# Reshaping a minibinder against a GCN5-like N-acetyltransferase

The target is a GCN5-like N-acetyltransferase from Halodesulfurarchaeum, possibly one domain of the protein.

Target sequence: MDIRDATTSDIESIRAVAEAAWRADYPDTLSADTIESGVAHWYGDPVVEMELSNPGTELLVALRDGEIVGFVHGHRAGETGTILRLHVDPAHREAGVETALFDAIEEAFTADGADTLRATVLEANDHVTELYRSRGFEQVDTERTTIDSNQYAEAVYERPA

The starting design is an 83-residue helical minibinder: RYMPELDLNDPQFRELEAALRPILEKLADGEITLDEHNAQSRAAYSAWAAAGGPSEFSAEELKDPEVRDYIISAIVARLRRNQ

Predicted structure:
Amino acid sequence: MDIRDATTSDIESIRAVAEAAWRADYPDTLSADTIESGVAHWYGDPVVEMELSNPGTELLVALRDGEIVGFVHGHRAGETGTILRLHVDPAHREAGVETALFDAIEEAFTADGADTLRATVLEANDHVTELYRSRGFEQVDTERTTIDSNQYAEAVYERPA
Amino acid sequence: RYMPELDLNDPQFRELEAALRPILEKLADGEITLDEHNAQSRAAYSAWAAAGGPSEFSAEELKDPEVRDYIISAIVARLRRNQ
Repeated sequence: MDIRDATTSDIESIRAVAEAAWRADYPDTLSADTIESGVAHWYGDPVVEMELSNPGTELLVALRDGEIVGFVHGHRAGETGTILRLHVDPAHREAGVETALFDAIEEAFTADGADTLRATVLEANDHVTELYRSRGFEQVDTERTTIDSNQYAEAVYERPA
Repeated sequence: RYMPELDLNDPQFRELEAALRPILEKLADGEITLDEHNAQSRAAYSAWAAAGGPSEFSAEELKDPEVRDYIISAIVARLRRNQ
């Protein structure tokens, strides 16, 4: 399994992973139409290109047998590295992909001087919440976030790097 | 350079977020290019900073391009948390 920086050629695969993960993690929270439009809207070429050019952005992909099976997106600001999204294709979960992605983005943040790791996750996402708790994160806040004009609760987790 | 952590729940930062959100949405909809997004975001920042901005930065600090780009980047990252 290989972890590397995302490129613009990965955008379609990143979108596919995000859609599969959203369907698995948010079946009672987001409608199928909301998932399709939200993924197309926020993981389209211009937005991913913006993220790849944004200072402090980390966007890493995990490959198995030449196929992208997961990604992690985060941002370093000051001494804090924040994991914004971590998604793994449901078919490849519990095969070490989440751990490999988490370890890679933690290393990227700490190499750049972060001493605090932060992670955000919709409260409805039990899968990623369990991952962060198992890695020693503790919830420090709850915030509101908007998807397709509706508001959702987002948990903020923190751990020393 | 060390940059302080931002309290993005501060109402002043929420005002900038509200100004940046439609610009990011235009990029996502394909209505503007990345260069246009960046220019419009910097213009929104300049208007927001001229109206006073948050108390943890002086007016002179808010003019620093590194501070500007840090603040815009942090808020855009927050807007992207929602997907």

The target site spans a helical face, including W42, P46, M50 and E51, and a set of strands bearing H75, L84, R85, T145 and E154. Structures and outcomes are all computed, so every change in binding is a prediction rather than a measurement. Each step makes substitutions in the binder and is compared with the current lead, initially the starting design.

## Step 1: N82R

N82, in the binder's C-terminal tail, hydrogen-bonds to target T145 and the backbone of T146. With arginine, the design is inferior by the score. It cannot be placed reliably on the target, perhaps because the long, charged side chain lacks room.

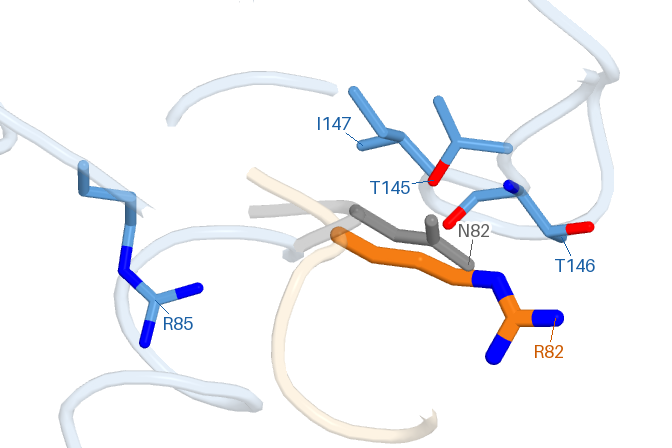
N82R near target R85, T145, T146 and I147, with the old side chain gray, the new one orange and target residues blue. The close-ups each come from a single predicted structure, whose polar contacts are dashed; a bond that most other predictions lack is treated as absent in the text.

## Step 2: Q83E

The binder's terminal Q83 rests against target W22. Glutamate proves inferior by the score, and its binding mode is uncertain. The shape hardly changes, so the added charge or lost hydrogen-bond donor may be responsible.

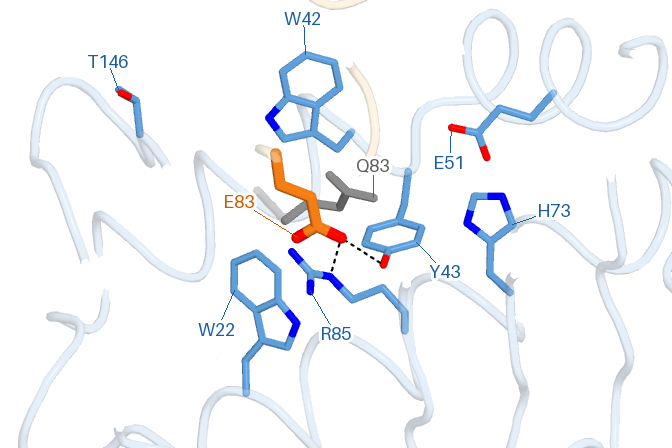
Q83E with target W22, W42, Y43, E51 and R85.

## Step 3: L27F

L27, in binder helix 1, lies against target P46 and M50. This variant is inferior by the score. No dependable arrangement emerges; a rigid ring may fit this patch less well than leucine.

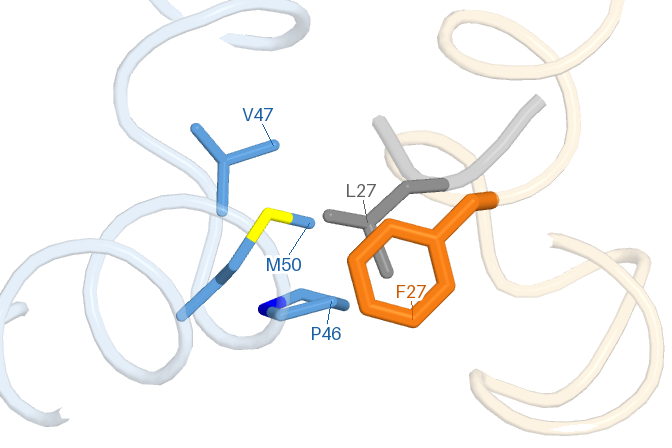
L27F beside target P46, V47 and M50.

## Step 4: H37F

H37, in binder helix 2, contacts target M50. The phenylalanine variant is far superior by the score and becomes the current lead.

F37 keeps that partner, and a nonpolar ring plausibly suits methionine better than a polar imidazole does. The binder also shifts: its A28 reaches target W42, while its E5 and Y70 hydrogen-bond to the target backbone at E79 and G78, respectively. The gain may partly reflect this repositioning.

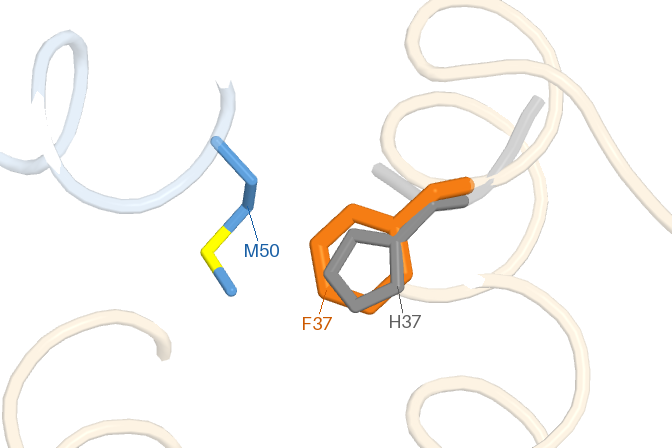
H37F next to target M50.

## Step 5: L34A/Y70W/R81H

Binder L34 touches target E49 and M50, and binder Y70 meets target A77 and the G78 backbone. In the tail, R81 forms salt bridges with target E143 and E154. By the score, the combination is far inferior.

A34 keeps the same neighbors, W70 moves to target P55, and H81 retains only a hydrogen bond to E154. Binder N82 loses contact with target T120, V121 and L122. The missing salt bridges are a plausible cause, though no substitution is isolated.

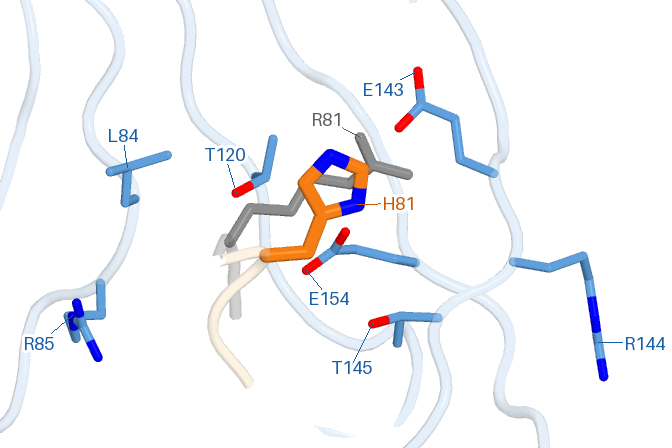
R81H with target T120, E143, R144 and E154.

## Step 6: Y2F/E25G/R81N

Binder Y2 grazes target E79, binder E25 hydrogen-bonds to target H41 and leans on W42, and R81 has its salt bridges. The result is inferior by the score.

F2 settles against E79, but G25 makes no lasting contact. N81 hydrogen-bonds to target T120, T145 and E154, while binder N82 again leaves T120, V121 and L122. Neutral bonds may not replace charge pairing, and glycine may also loosen helix 1.

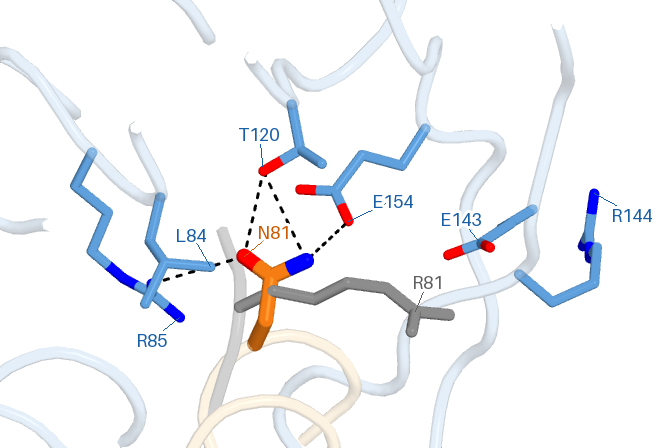
R81N with target L84, T120, E143 and E154.

## Step 7: L27M/S73A/R80Y

Binder L27 covers target P46, V47 and M50. In helix 4, S73 hydrogen-bonds to target H75 and the P55 backbone, and R80 lies along target W42 while pairing with E51. Together, the substitutions are inferior by the score.

M27 keeps leucine's partners, A73 gives up serine's hydrogen bonds, and Y80 trades the salt bridge for a hydrogen bond. Binder A28 also loses target W42. Weaker charge pairing could contribute, but the effects cannot be separated.

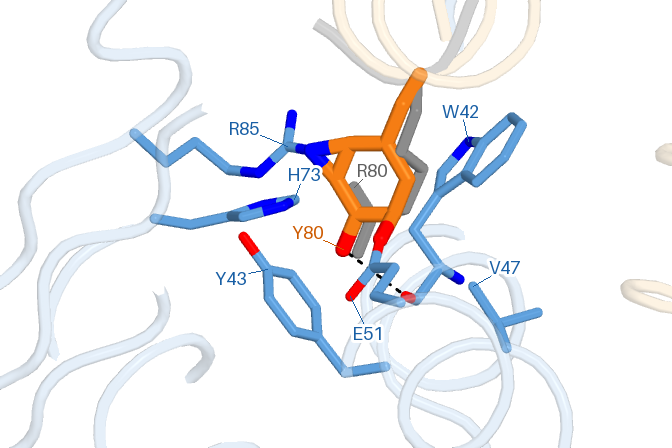
R80Y among target W42, V47, E51 and R85.

## Step 8: A28V

A28, in binder helix 1, sits against target H41 and W42. Valine makes the design far inferior by the score.

V28 additionally reaches target V47, but binder D29 loses its hydrogen bond to H41. The branched side chain probably disturbs a close fit between helices, so an extra contact need not help.

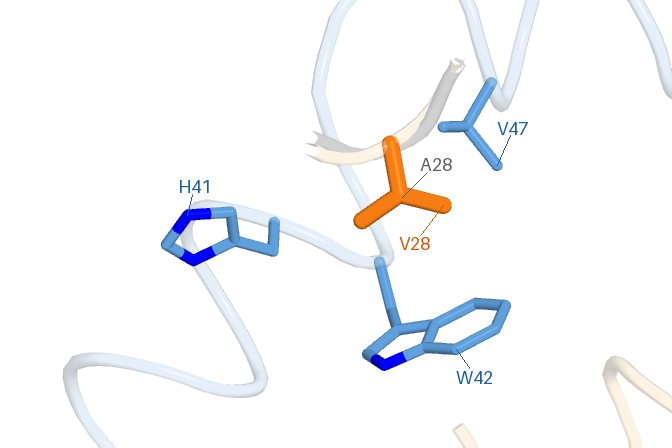
A28V against target H41, W42 and V47.

## Step 9: N82G

In the current lead, binder N82 hydrogen-bonds to target L84, T120 and E154 and touches V121 and L122. Glycine is superior by the score and is carried forward alongside H37F.

G82 only brushes target R85 and E154. Binder R80 exchanges target V47 for Y43, and binder Q83 leaves W42 while gaining a backbone hydrogen bond to W22. Glycine may let the tail settle more comfortably, an idea consistent with the setback from bulky arginine here.

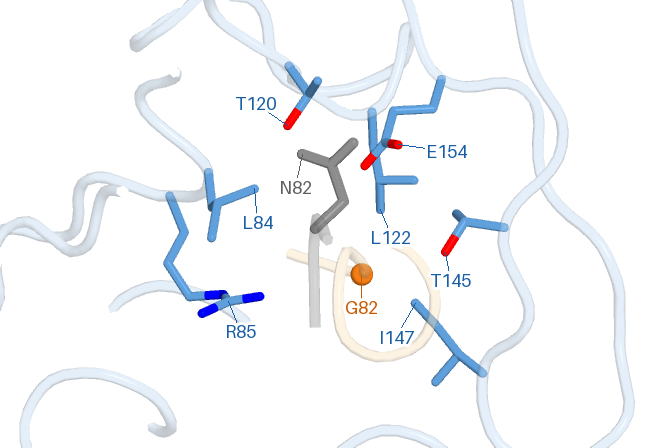
N82G with target L84, R85, T120 and E154.

## Step 10: L24S/A28D/R81A

Binder L24 and A28 both contact target W42, A28 also meets H41, and R81 pairs with target E143 and E154. This set is far inferior by the score.

The model finds no trustworthy placement. Putting polar groups beside tryptophan and removing the arginine could each do harm.

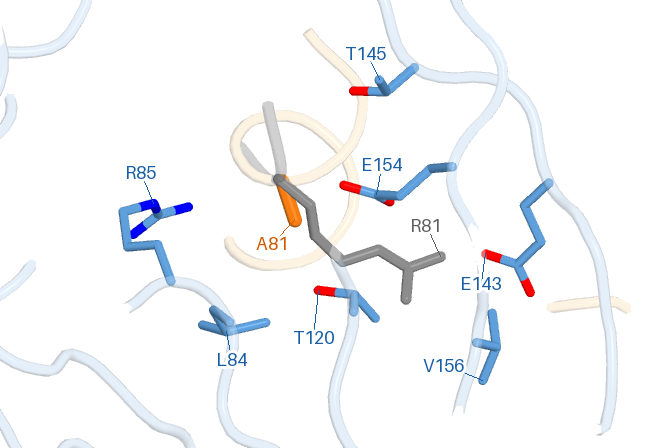
R81A, overlaid on the earlier design's pose, with target T120, E143 and E154.

## Step 11: E5D/E56Q/S73G

Binder E5 hydrogen-bonds to target T80 and the E79 backbone, while binder E56 has no stable partner on the target. S73 engages target N54, P55 and H75. The variant is superior by the score, and all three substitutions join the current lead.

D5 keeps the backbone bond and nestles against target G78 and E79, despite sharing E79's charge. Q56 stays out of contact, and G73 hydrogen-bonds through its backbone to N54. Shorter side chains may permit a closer approach, but the contacts give no clear explanation.

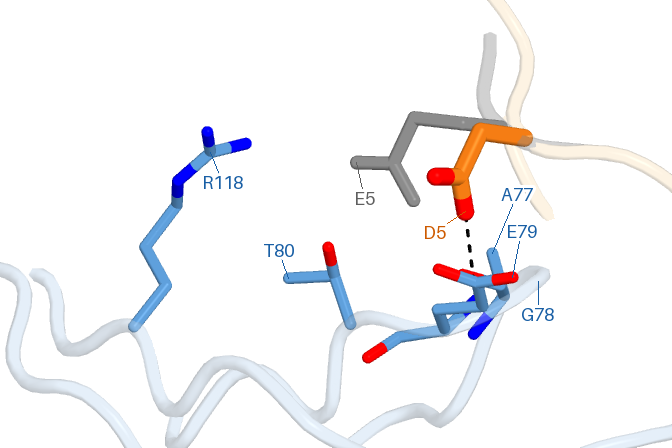
E5D beside target G78, E79 and T80.

## Step 12: F13Y/S58T/A59P

None of these binder positions, in helix 1, a loop and helix 3 respectively, has a persistent target contact. The variant is about level by the score, and the current lead stays. The new residues also remain off the interface, which probably explains the indifference.

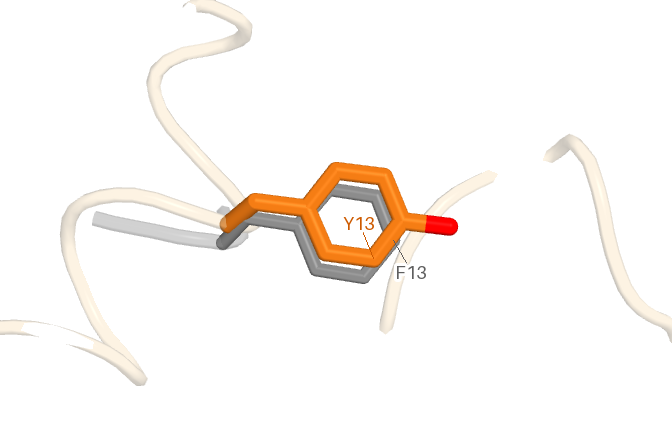
F13Y, with no target residue near enough to draw.

## Step 13: L27R

Binder L27 still rests on target P46 and M50. By the score, arginine is far inferior.

R27 gains a salt bridge to target E49 and a hydrogen bond to the P46 backbone, but leaves M50. Binder L24 picks up M50, while binder L34 loses E49. The new polar bonds apparently cannot compensate for leucine's snug nonpolar fit.

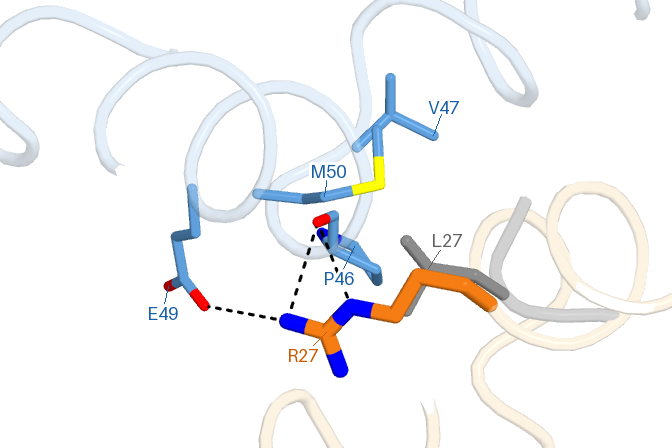
L27R near target P46, E49 and M50.

## Step 14: A77G/R81Q/Q83S

Binder A77 touches target H75, and R81 bridges target E143 and E154. Binder Q83 contacts target W22 and I147, with side-chain hydrogen bonds to T145 and T146. The combination comes out far inferior by the score.

G77 just skims target L84, and Q81 forms no salt bridge. S83 stays by W22 but no longer reaches T145, T146 or I147. Binder G73 also loses its bond to N54. The combined losses probably loosen helix 4 and the tail.

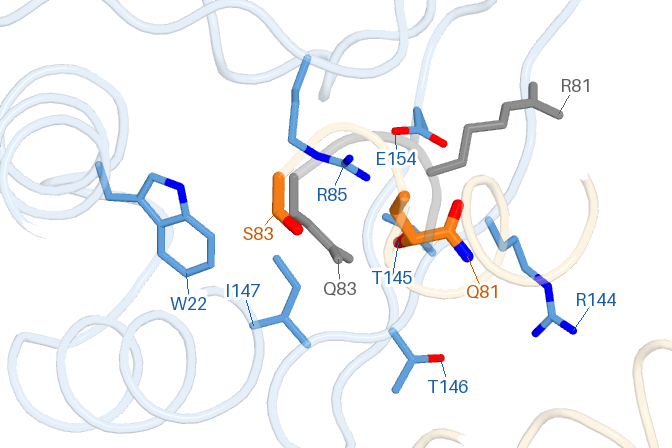
Q83S and R81Q with target W22, T145, T146, I147 and E154.

## Step 15: F13Y

Binder F13, which has no regular target partner, now changes alone. The design is essentially tied by the score and is not adopted. Y13 likewise makes no steady contact, so its hydroxyl appears to add nothing.

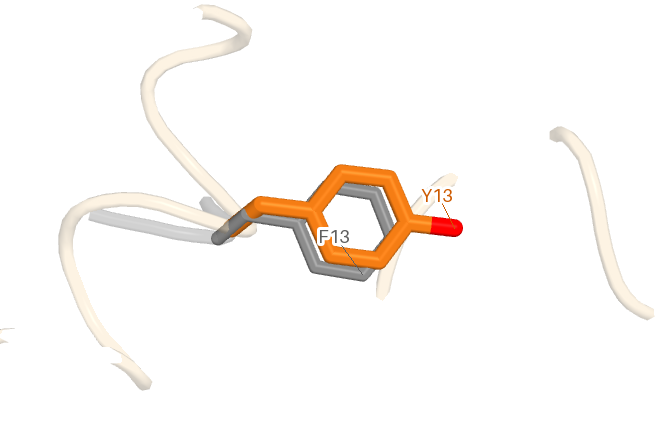
F13Y, without any target residue within drawing range.

## The design with E5D/H37F/E56Q/S73G/N82G

The best design overall comes from step 11. It is far superior to the start by the score, and its interface is predicted with confidence.

Final sequence: RYMPDLDLNDPQFRELEAALRPILEKLADGEITLDEFNAQSRAAYSAWAAAGGPSQFSAEELKDPEVRDYIIGAIVARLRRGQ

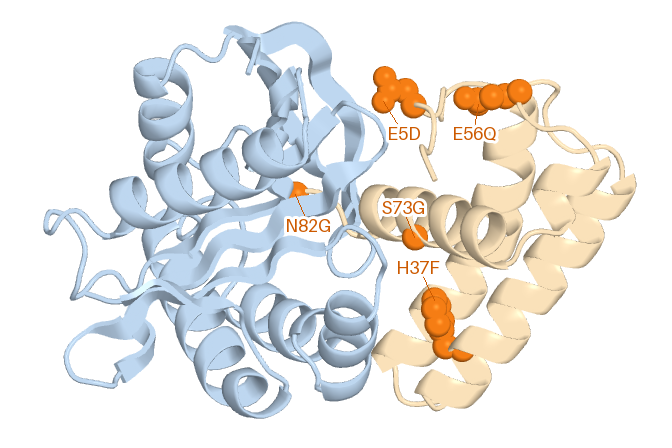
The final complex, with the target pale blue, the binder pale orange and side chains that differ from the start as orange spheres.

## What this target wants

The predictions favor a closely fitted nonpolar surface over target W42, P46 and M50, supplied by binder L24, L27, A28, L34, F37 and V76. Phenylalanine at 37 gives the largest gain from a lone substitution. Leucine is preferred at 27 and a small alanine at 28.

They also favor keeping binder R80 opposite target E51, and R81 opposite E143 and E154. Every variant replacing either arginine is inferior, although each carries other substitutions. The tail does best with glycine at 82 and neutral glutamine at 83, reaching target W22 and T145. Binder D5, Q56 and G73 are supported only as a group, while the changes tried at 13, 58 and 59 matter little.

For predicted binding, avoid a ring or positive charge at binder position 27, added bulk at 28 or 82, and an acidic side chain at 83.